Substitutions in a nanobody directed at a PadR-like regulator

The target was a PadR-like transcriptional regulator from Clostridium, or possibly one domain of it. The site was a mostly helical surface rich in glutamate, where a helix near the end of the chain lay alongside the N-terminal segment.

Target sequence: MSIKDFIPMSETAYYILLSLTEERHGYAVMQYVSKLTNERINLGPGTLYGTLSKLEKTDLVMITKQENKRKYYKITEQGEEVLEAEIQRIEELYTNGREVFSNGRK

Starting nanobody, 116 residues: QVQLVESGGGLVRTGGSLRLSCAASGSSIIFSEIKWYRQAPGLQREWIATISLLGGKKYASSVEGRFTGSRENEETVYLYLNNLEPEDTAVYYCEVYNYYRQVSYWGQGTQVTVSS

Predicted structure:
């Protein structure tokens, strides 16, 4: 699959992938995303583990260890490429928008 | 669109050290993987180092243990060249690959010359 098959990402998938730039178990992901978004995004277990399963099956994250009934996840090299591409997509959207407003609305 | 400028090259004796810089403008490189290449006279451009998005570092076997890459800030990456040998003489380039547009952005290069 090419990188373009993974983007645009849903907002939920984006923040979960971003949180997994550090190794985390699922509860830690929920807490991190809530804190990062100032409680705008509060993931339920179903959405969280459904999304983690999809990201794992497509090799964007991997299970790094399983300890005391908890699975720990982390972004893969392919996941890093997809995350980088998504951020670059968002940057283009923002930059083009800023350029239109900076050149003035005539 | 990012523009890159390499600097820090020069003439140095065998065993010497240099610090190369890759400076970005037009866009931040905080979210970008940075690669370093070099091209010796008459040879093809050769990959020598990668500094990944998350700070992981990989090196070509020819430079591992002697060269070290690091991010300084959102706009600048360094490559430290230690224990230089005449075989390290080359023009050194940094590259940012845009995975969304699928294009590479390169600097103009900085010359490193190692005398015996």
């Amino acid at each position: 699959m090419s990188i373009k098959d993974f983007i645009p990402m849903s907002e939920t998938a984006y923040y979960i992938l971003l949180s997994l730039t550090e190794e985390r178990h699922g509860y830690a992901v929920m807490q991190y995303v809530s804190k990062l978004t100032n409680e705008r995004i509060n993931l339920g277990p179903g959405t969280l583990y459904g999304t983690l399963s999809k990201l794992e099956k497509t090799d964007l994250v991997m299970i790094t260890k399983q300890e005391n009934k908890r699975k720990y996840y982390k972004i893969t090299e392919q996941g890093e490429e997809v995350l980088e591409a998504e951020i670059q997509r968002i940057e283009e959207l923002y930059t083009n928008g800023r350029e239109v407003f900076s050149n003035g609305r005539k | 669109q990012v523009q890159l400028v390499e600097s820090g090259g020069g003439l140095v004796r065998t065993g010497g050290s240099l610090r190369l810089s890759c400076a970005a403008s037009g866009s931040s490189i905080i979210f970008s993987e940075i690669k370093w290449y070099r091209q010796a006279p008459g040879l093809q451009r050769e990959w020598i180092a990668t500094i990944s998005l998350l700070g992981g570092k990989k090196y070509a076997s020819s430079v591992e243990g002697r060269f070290t890459g690091s991010r300084e800030n959102e706009e600048t990456v360094y490559l430290y060249l230690n224990n230089l040998e005449p075989e390290d003489t080359a023009v050194y380039y940094c590259e940012v690959y845009n995975y969304y547009r699928q294009v590479s952005y390169w600097g103009q290069g900085t010359q490193v010359t190692v005398s015996s």

Residues are numbered sequentially along each chain, without an antibody numbering scheme. All structures and outcomes came from computational prediction, and none was confirmed by experiment. Each candidate was made from the incumbent, the best design up to that point.

The first candidate, carrying Y99L, Y100I and R101Y in CDR3, was set against the starting design, and its predicted binding was far inferior. The binder's Tyr99 had rested against target Ile3, Glu81, Glu84 and Ala85, Tyr100 had covered Ile7, Ala85, Gln88 and Arg89, and Arg101 had formed a salt bridge with Glu92. The candidate could not be placed reliably on the target. Losing both rings and the charge together probably removed too much, and the starting design stayed.

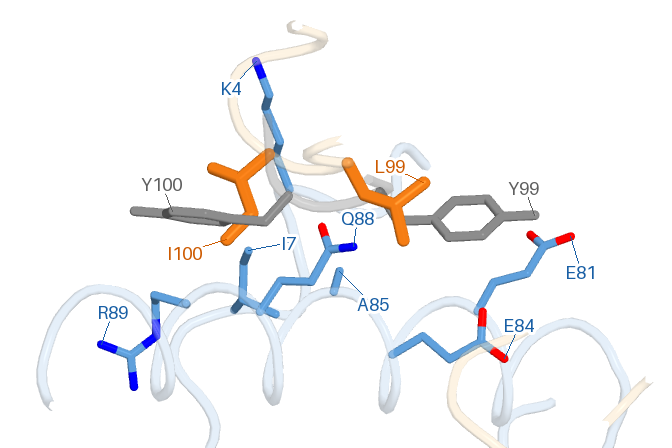
Y100I and Y99L near target Lys4, Ile7, Glu84 and Gln88, with old side chains in gray, new ones in orange and target residues in blue. These views use one predicted model apiece and draw its polar contacts as dashes; a bond that most other predictions lack is treated as absent in the text.

Introduced into CDR1, S32Y gave a predicted affinity that was essentially conserved. Serine had only grazed target Glu84 and Gln88, whereas tyrosine lay against Gln88. The binder's Phe31 gained a backbone hydrogen bond to Gln88, but its Glu33 came close to the like-charged target Glu84, perhaps offsetting the gains. The substitution was not kept.

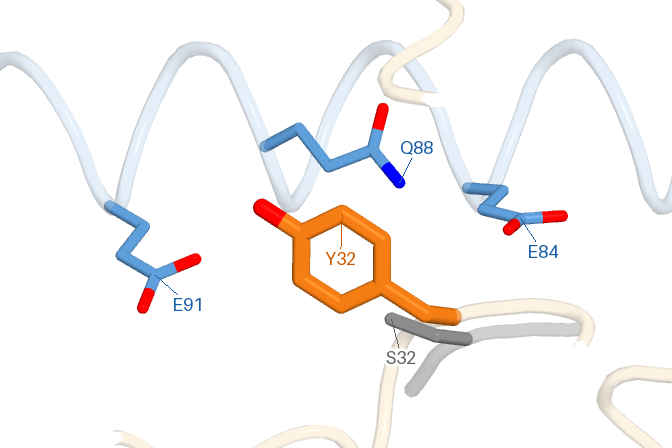
S32Y with target Glu84, Gln88 and Glu91.

With the starting design still the baseline, E33K in CDR1 and Y99W in CDR3 raised predicted affinity. Lysine kept the backbone hydrogen bond to target Glu84 and added a salt bridge to Glu81, replacing a negative charge with one suited to this acidic surface. Tryptophan retained the tyrosine's packing and its backbone hydrogen bond to target Gln88, and added a hydrogen bond to Glu84. Either could have contributed, and both passed into the new incumbent.

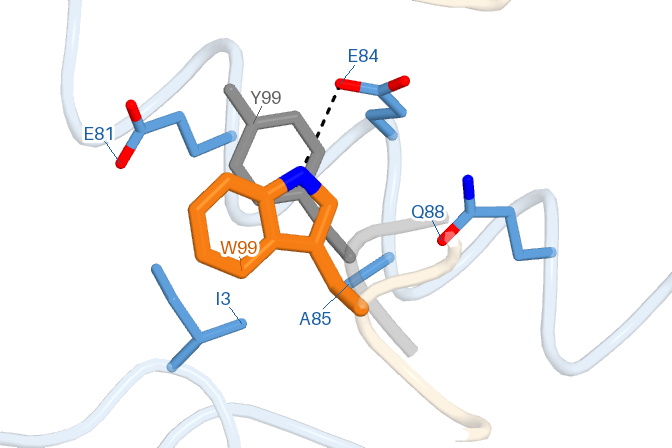
Y99W with target Ile3, Glu81, Glu84, Ala85 and Gln88.

A candidate with K33H in CDR1 and L54H in CDR2 was predicted to bind far less well than the incumbent. Lys33 had paired with target Glu81, and Leu54 had nestled against Thr21 and Glu80; with the histidines, no dependable binding arrangement emerged. Histidine is mostly uncharged at neutral pH and more polar than leucine, so it may have served neither role. The pair was discarded.

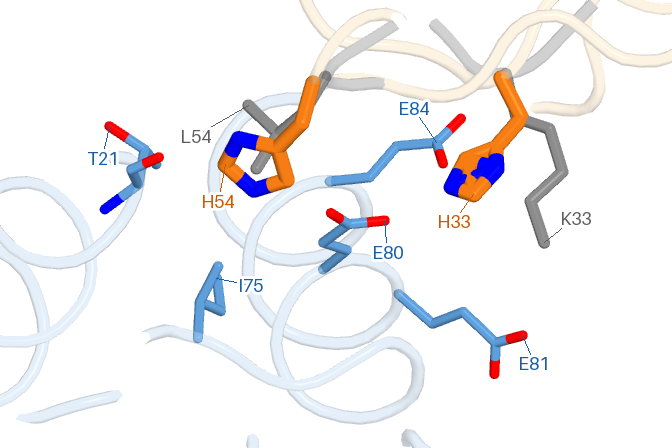
L54H and K33H with target Thr21, Glu80, Glu81 and Glu84.

Placed in CDR1, F31D compromised the computed affinity. Phenylalanine had leaned on target Ile87, but aspartate made only marginal contact with Ile87 and Glu84, and the binder's Ser27 lost its hydrogen bond to target Glu91. A short, charged side chain was evidently a poor partner for the hydrophobic isoleucine, and Phe31 remained.

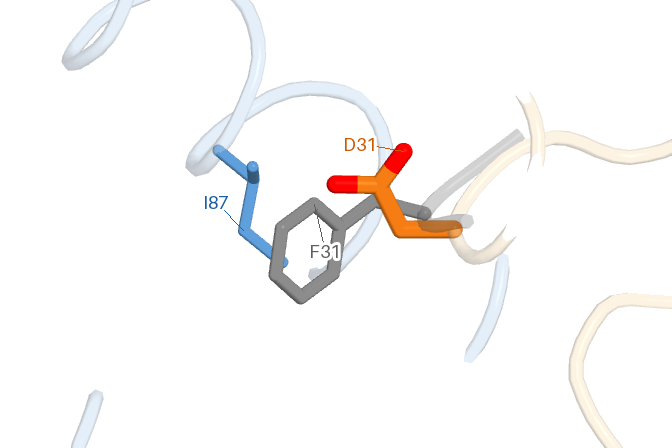
F31D beside target Ile87.

Relative to the incumbent, Y100L in CDR3 increased predicted affinity. The tyrosine had by then been lying against target Ile7, Arg89 and Glu92. Leucine gave up Ile7, kept Arg89 and Glu92, and added packing against Gln88 and a backbone hydrogen bond to Lys4, although the binder's Asn98 drew back from Gln88. The smaller side chain may have let the loop settle more favorably. Leu100 was carried forward.

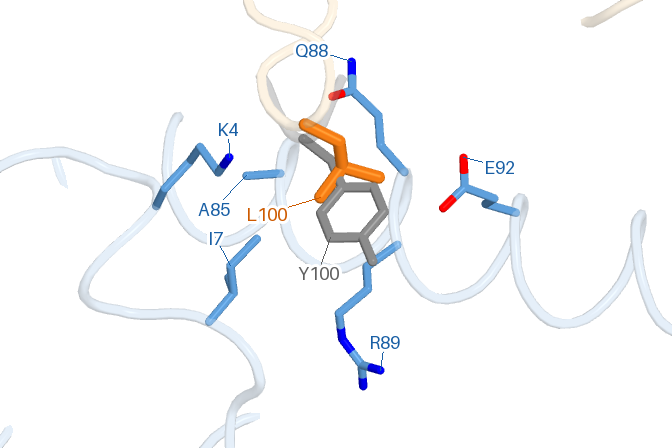
Y100L with target Lys4, Ile7, Gln88, Arg89 and Glu92.

S32Y was then set against this incumbent, and the predicted binding of the two was about equal. Tyrosine again reached target Gln88, and the binder's Leu53 gained contact with Glu84. Since Glu33 was no longer present, its repulsion could not be the whole reason that tyrosine offered no benefit. Ser32 stayed.

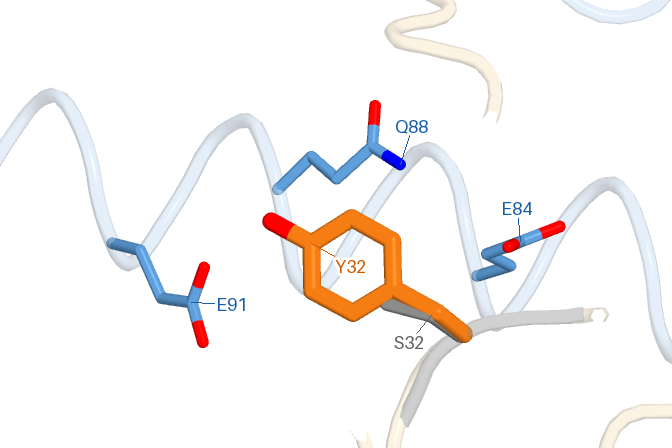
S32Y with target Glu84, Gln88 and Glu91.

Introduced together, G56R in CDR2 and N98D and Q102E in CDR3 improved the modelled affinity. Glycine had made no lasting contact, whereas arginine formed a salt bridge with target Glu80. Position 98 still only brushed target Gln88, position 102 still lay against Lys4, where a negative charge might be welcome, and the binder's Trp99 extended its packing to Gln88. The salt bridge was a plausible cause, but the effects were not separated. All three substitutions entered the incumbent.

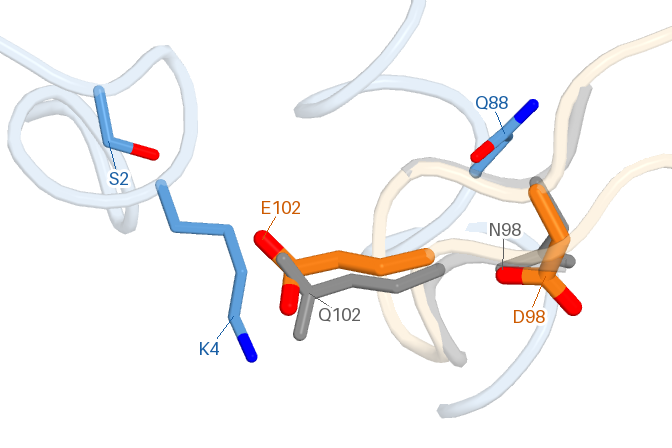
Q102E and N98D with target Ser2, Lys4 and Gln88.

From that baseline, Y97F and D98E in CDR3 lowered predicted affinity. Phenylalanine preserved the backbone hydrogen bond to target Gln88, but the longer glutamate brought its charge close to target Glu92. The binder's Trp99 and Leu100 both lost their packing against Gln88, while Arg56 gained a hydrogen bond to the backbone of target Ile75. Repulsion and a looser CDR3 offered a reasonable explanation, and neither substitution was kept.

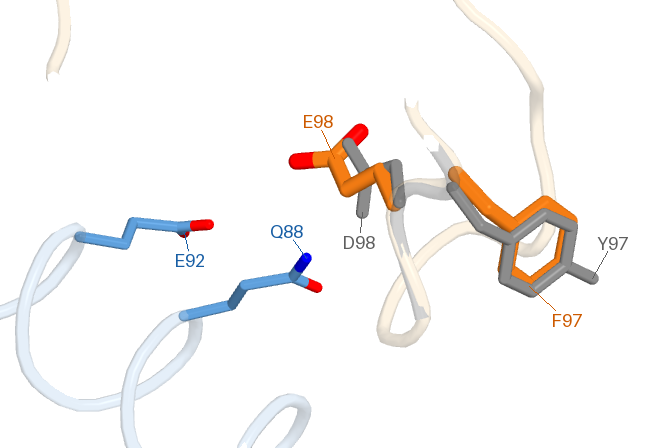
Y97F and D98E with target Gln88 and Glu92.

The candidate bearing K33R in CDR1 and S52T in CDR2 was hard to distinguish from the incumbent in predicted binding. Arginine reproduced the lysine's bonds to target Glu81 and Glu84, and threonine hydrogen-bonded to Glu80, which serine had scarcely reached. The binder's Leu53 gained contact with Glu84, but Leu100 lost it with Gln88. These changes may have balanced out, and the incumbent stood.

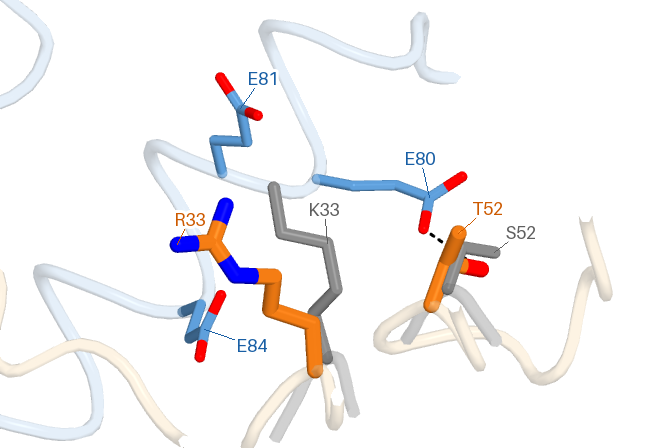
K33R and S52T with target Glu80, Glu81 and Glu84.

Introduced alone, K33R left the expected affinity about the same. The salt bridge to target Glu81 and the backbone bond to Glu84 persisted, arginine added packing against Glu84, and the binder's Leu53 shifted its packing from Glu80 to Glu84. Either long, positive side chain appeared to serve, and lysine was retained.

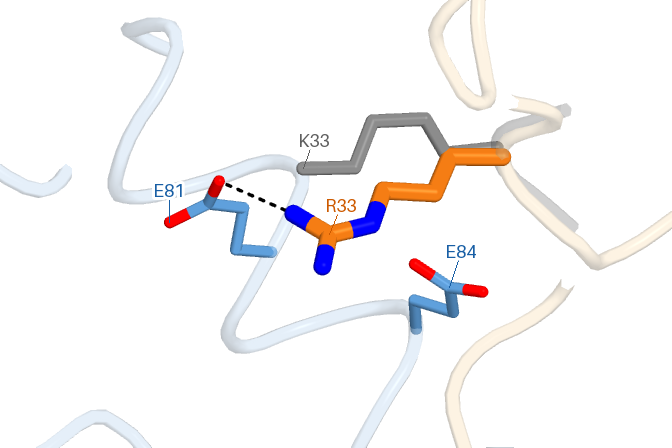
K33R with target Glu81 and Glu84.

Measured against the incumbent by computation, S32N in CDR1 and R56G in CDR2 reduced affinity. Asparagine gained a hydrogen bond to target Gln88, but glycine gave up the salt bridge to Glu80. In CDR3, Asp98 and Glu102 formed hydrogen bonds to target Gln88 and Ser2 respectively, while Tyr97 lost its bond to Gln88 and Trp99 its packing there. The result was consistent with a useful role for Arg56, without isolating it, and the pair was dropped.

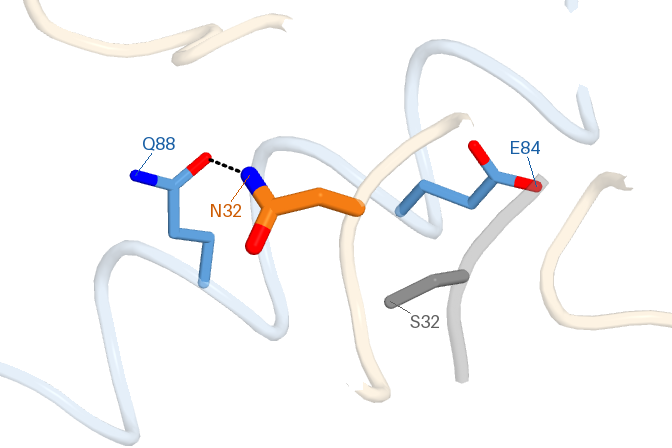
S32N with target Glu84 and Gln88.

A candidate combining S52D in CDR2 with E102Q in CDR3 showed inferior predicted binding. Aspartate put a negative charge next to target Glu80, while glutamine left Lys4 and only skimmed Ser2. The binder's Leu100 also lost contact with target Gln88. Both substitutions plausibly worsened the match of charges, and neither was adopted.

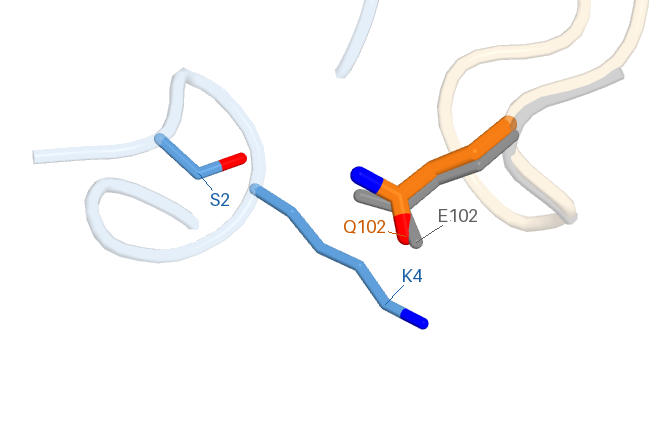
E102Q with target Ser2 and Lys4.

Introduced into CDR2 and CDR3 respectively, L53R and W99Y weakened the modelled affinity. Leu53 had lain against target Glu80 and Leu83, with a backbone hydrogen bond to Glu80, whereas arginine merely grazed Glu84. Tyrosine kept the tryptophan's contacts except its packing against Gln88. Despite some new contacts elsewhere, the binder's Lys33 and Tyr97 lost their backbone hydrogen bonds. A positive charge apparently could not make up for lost packing, even on this acidic surface, and the incumbent was unchanged.

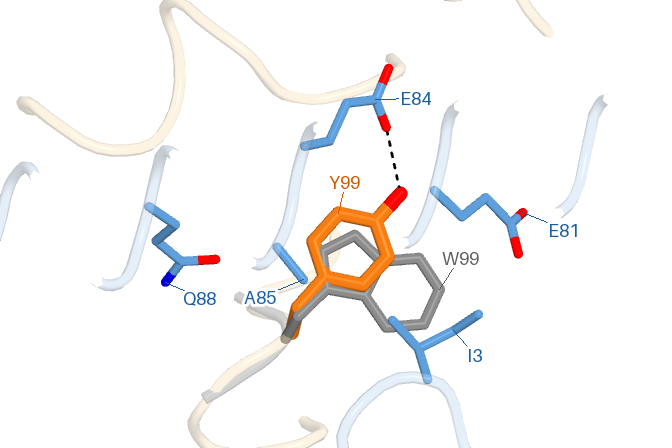
W99Y with target Ile3, Glu81, Glu84, Ala85 and Gln88.

With the same baseline, Y97R in CDR3 kept predicted affinity roughly level. The backbone hydrogen bond to target Gln88 survived, as it had with phenylalanine, and the binder's Glu102 gained a hydrogen bond to target Ser2. Position 97 seemed to act mainly through its backbone, and Tyr97 stayed.

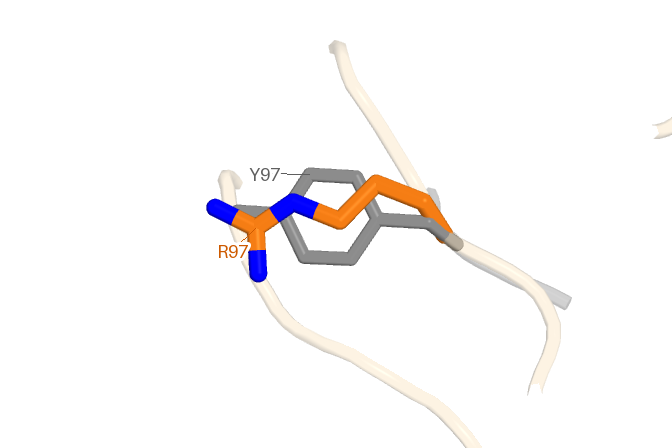
Y97R, with no target residue near enough to be drawn.

The candidate with W99N and E102Y in CDR3 was compared with the incumbent, and its predicted binding was far poorer. Asparagine held on to target Ala85 and Gln88 but lost the tryptophan's contacts with Ile3, Glu81 and Glu84. Tyrosine still lay against target Lys4, though without a complementary charge, and the binder's Leu100 lost its bond to Lys4 and its packing against Gln88. Removal of the broad ring at position 99 probably mattered, although it was not tested alone. The pair was discarded.

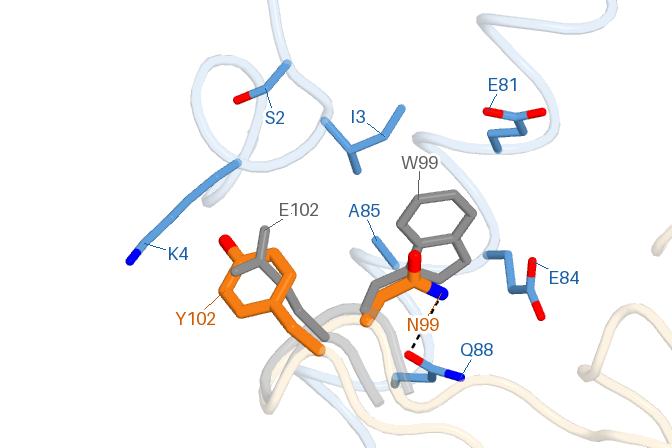
W99N and E102Y with target Ile3, Lys4, Glu81, Glu84 and Gln88.

The best design overall therefore carried E33K, G56R, N98D, Y99W, Y100L and Q102E. It was predicted to bind far better than the starting nanobody, through a confidently modelled interface.

Final sequence: QVQLVESGGGLVRTGGSLRLSCAASGSSIIFSKIKWYRQAPGLQREWIATISLLGRKKYASSVEGRFTGSRENEETVYLYLNNLEPEDTAVYYCEVYDWLREVSYWGQGTQVTVSS

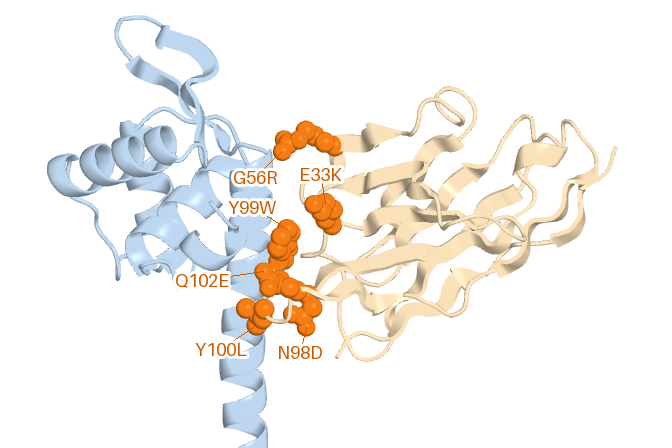
The final complex, with the target in pale blue, the binder in pale orange and the side chains that differ from the start as orange spheres.

The predictions favored a binder that combined well-placed charges with hydrophobic packing. Its Lys33 (or arginine), Arg56, Lys58 and Arg101 paired with target Glu81, Glu80, Glu77 and Glu92 respectively, while Glu102 lay against target Lys4. The preferred CDR3 had a large aromatic residue at position 99, spanning target Ile3 and the helix from Glu81 to Gln88, followed by leucine at 100. Nonpolar side chains at 31, 53 and 54 covered target Ile87, Leu83 and Thr21, whereas the substitutions at 32 and 97 offered no predicted gain. The predictions argued against shrinking position 99, replacing the nonpolar contacts with polar or charged groups, and bringing carboxylates close to the target's glutamates, as with Asp52 or Glu98, although most of these lessons rested on substitutions made in combination.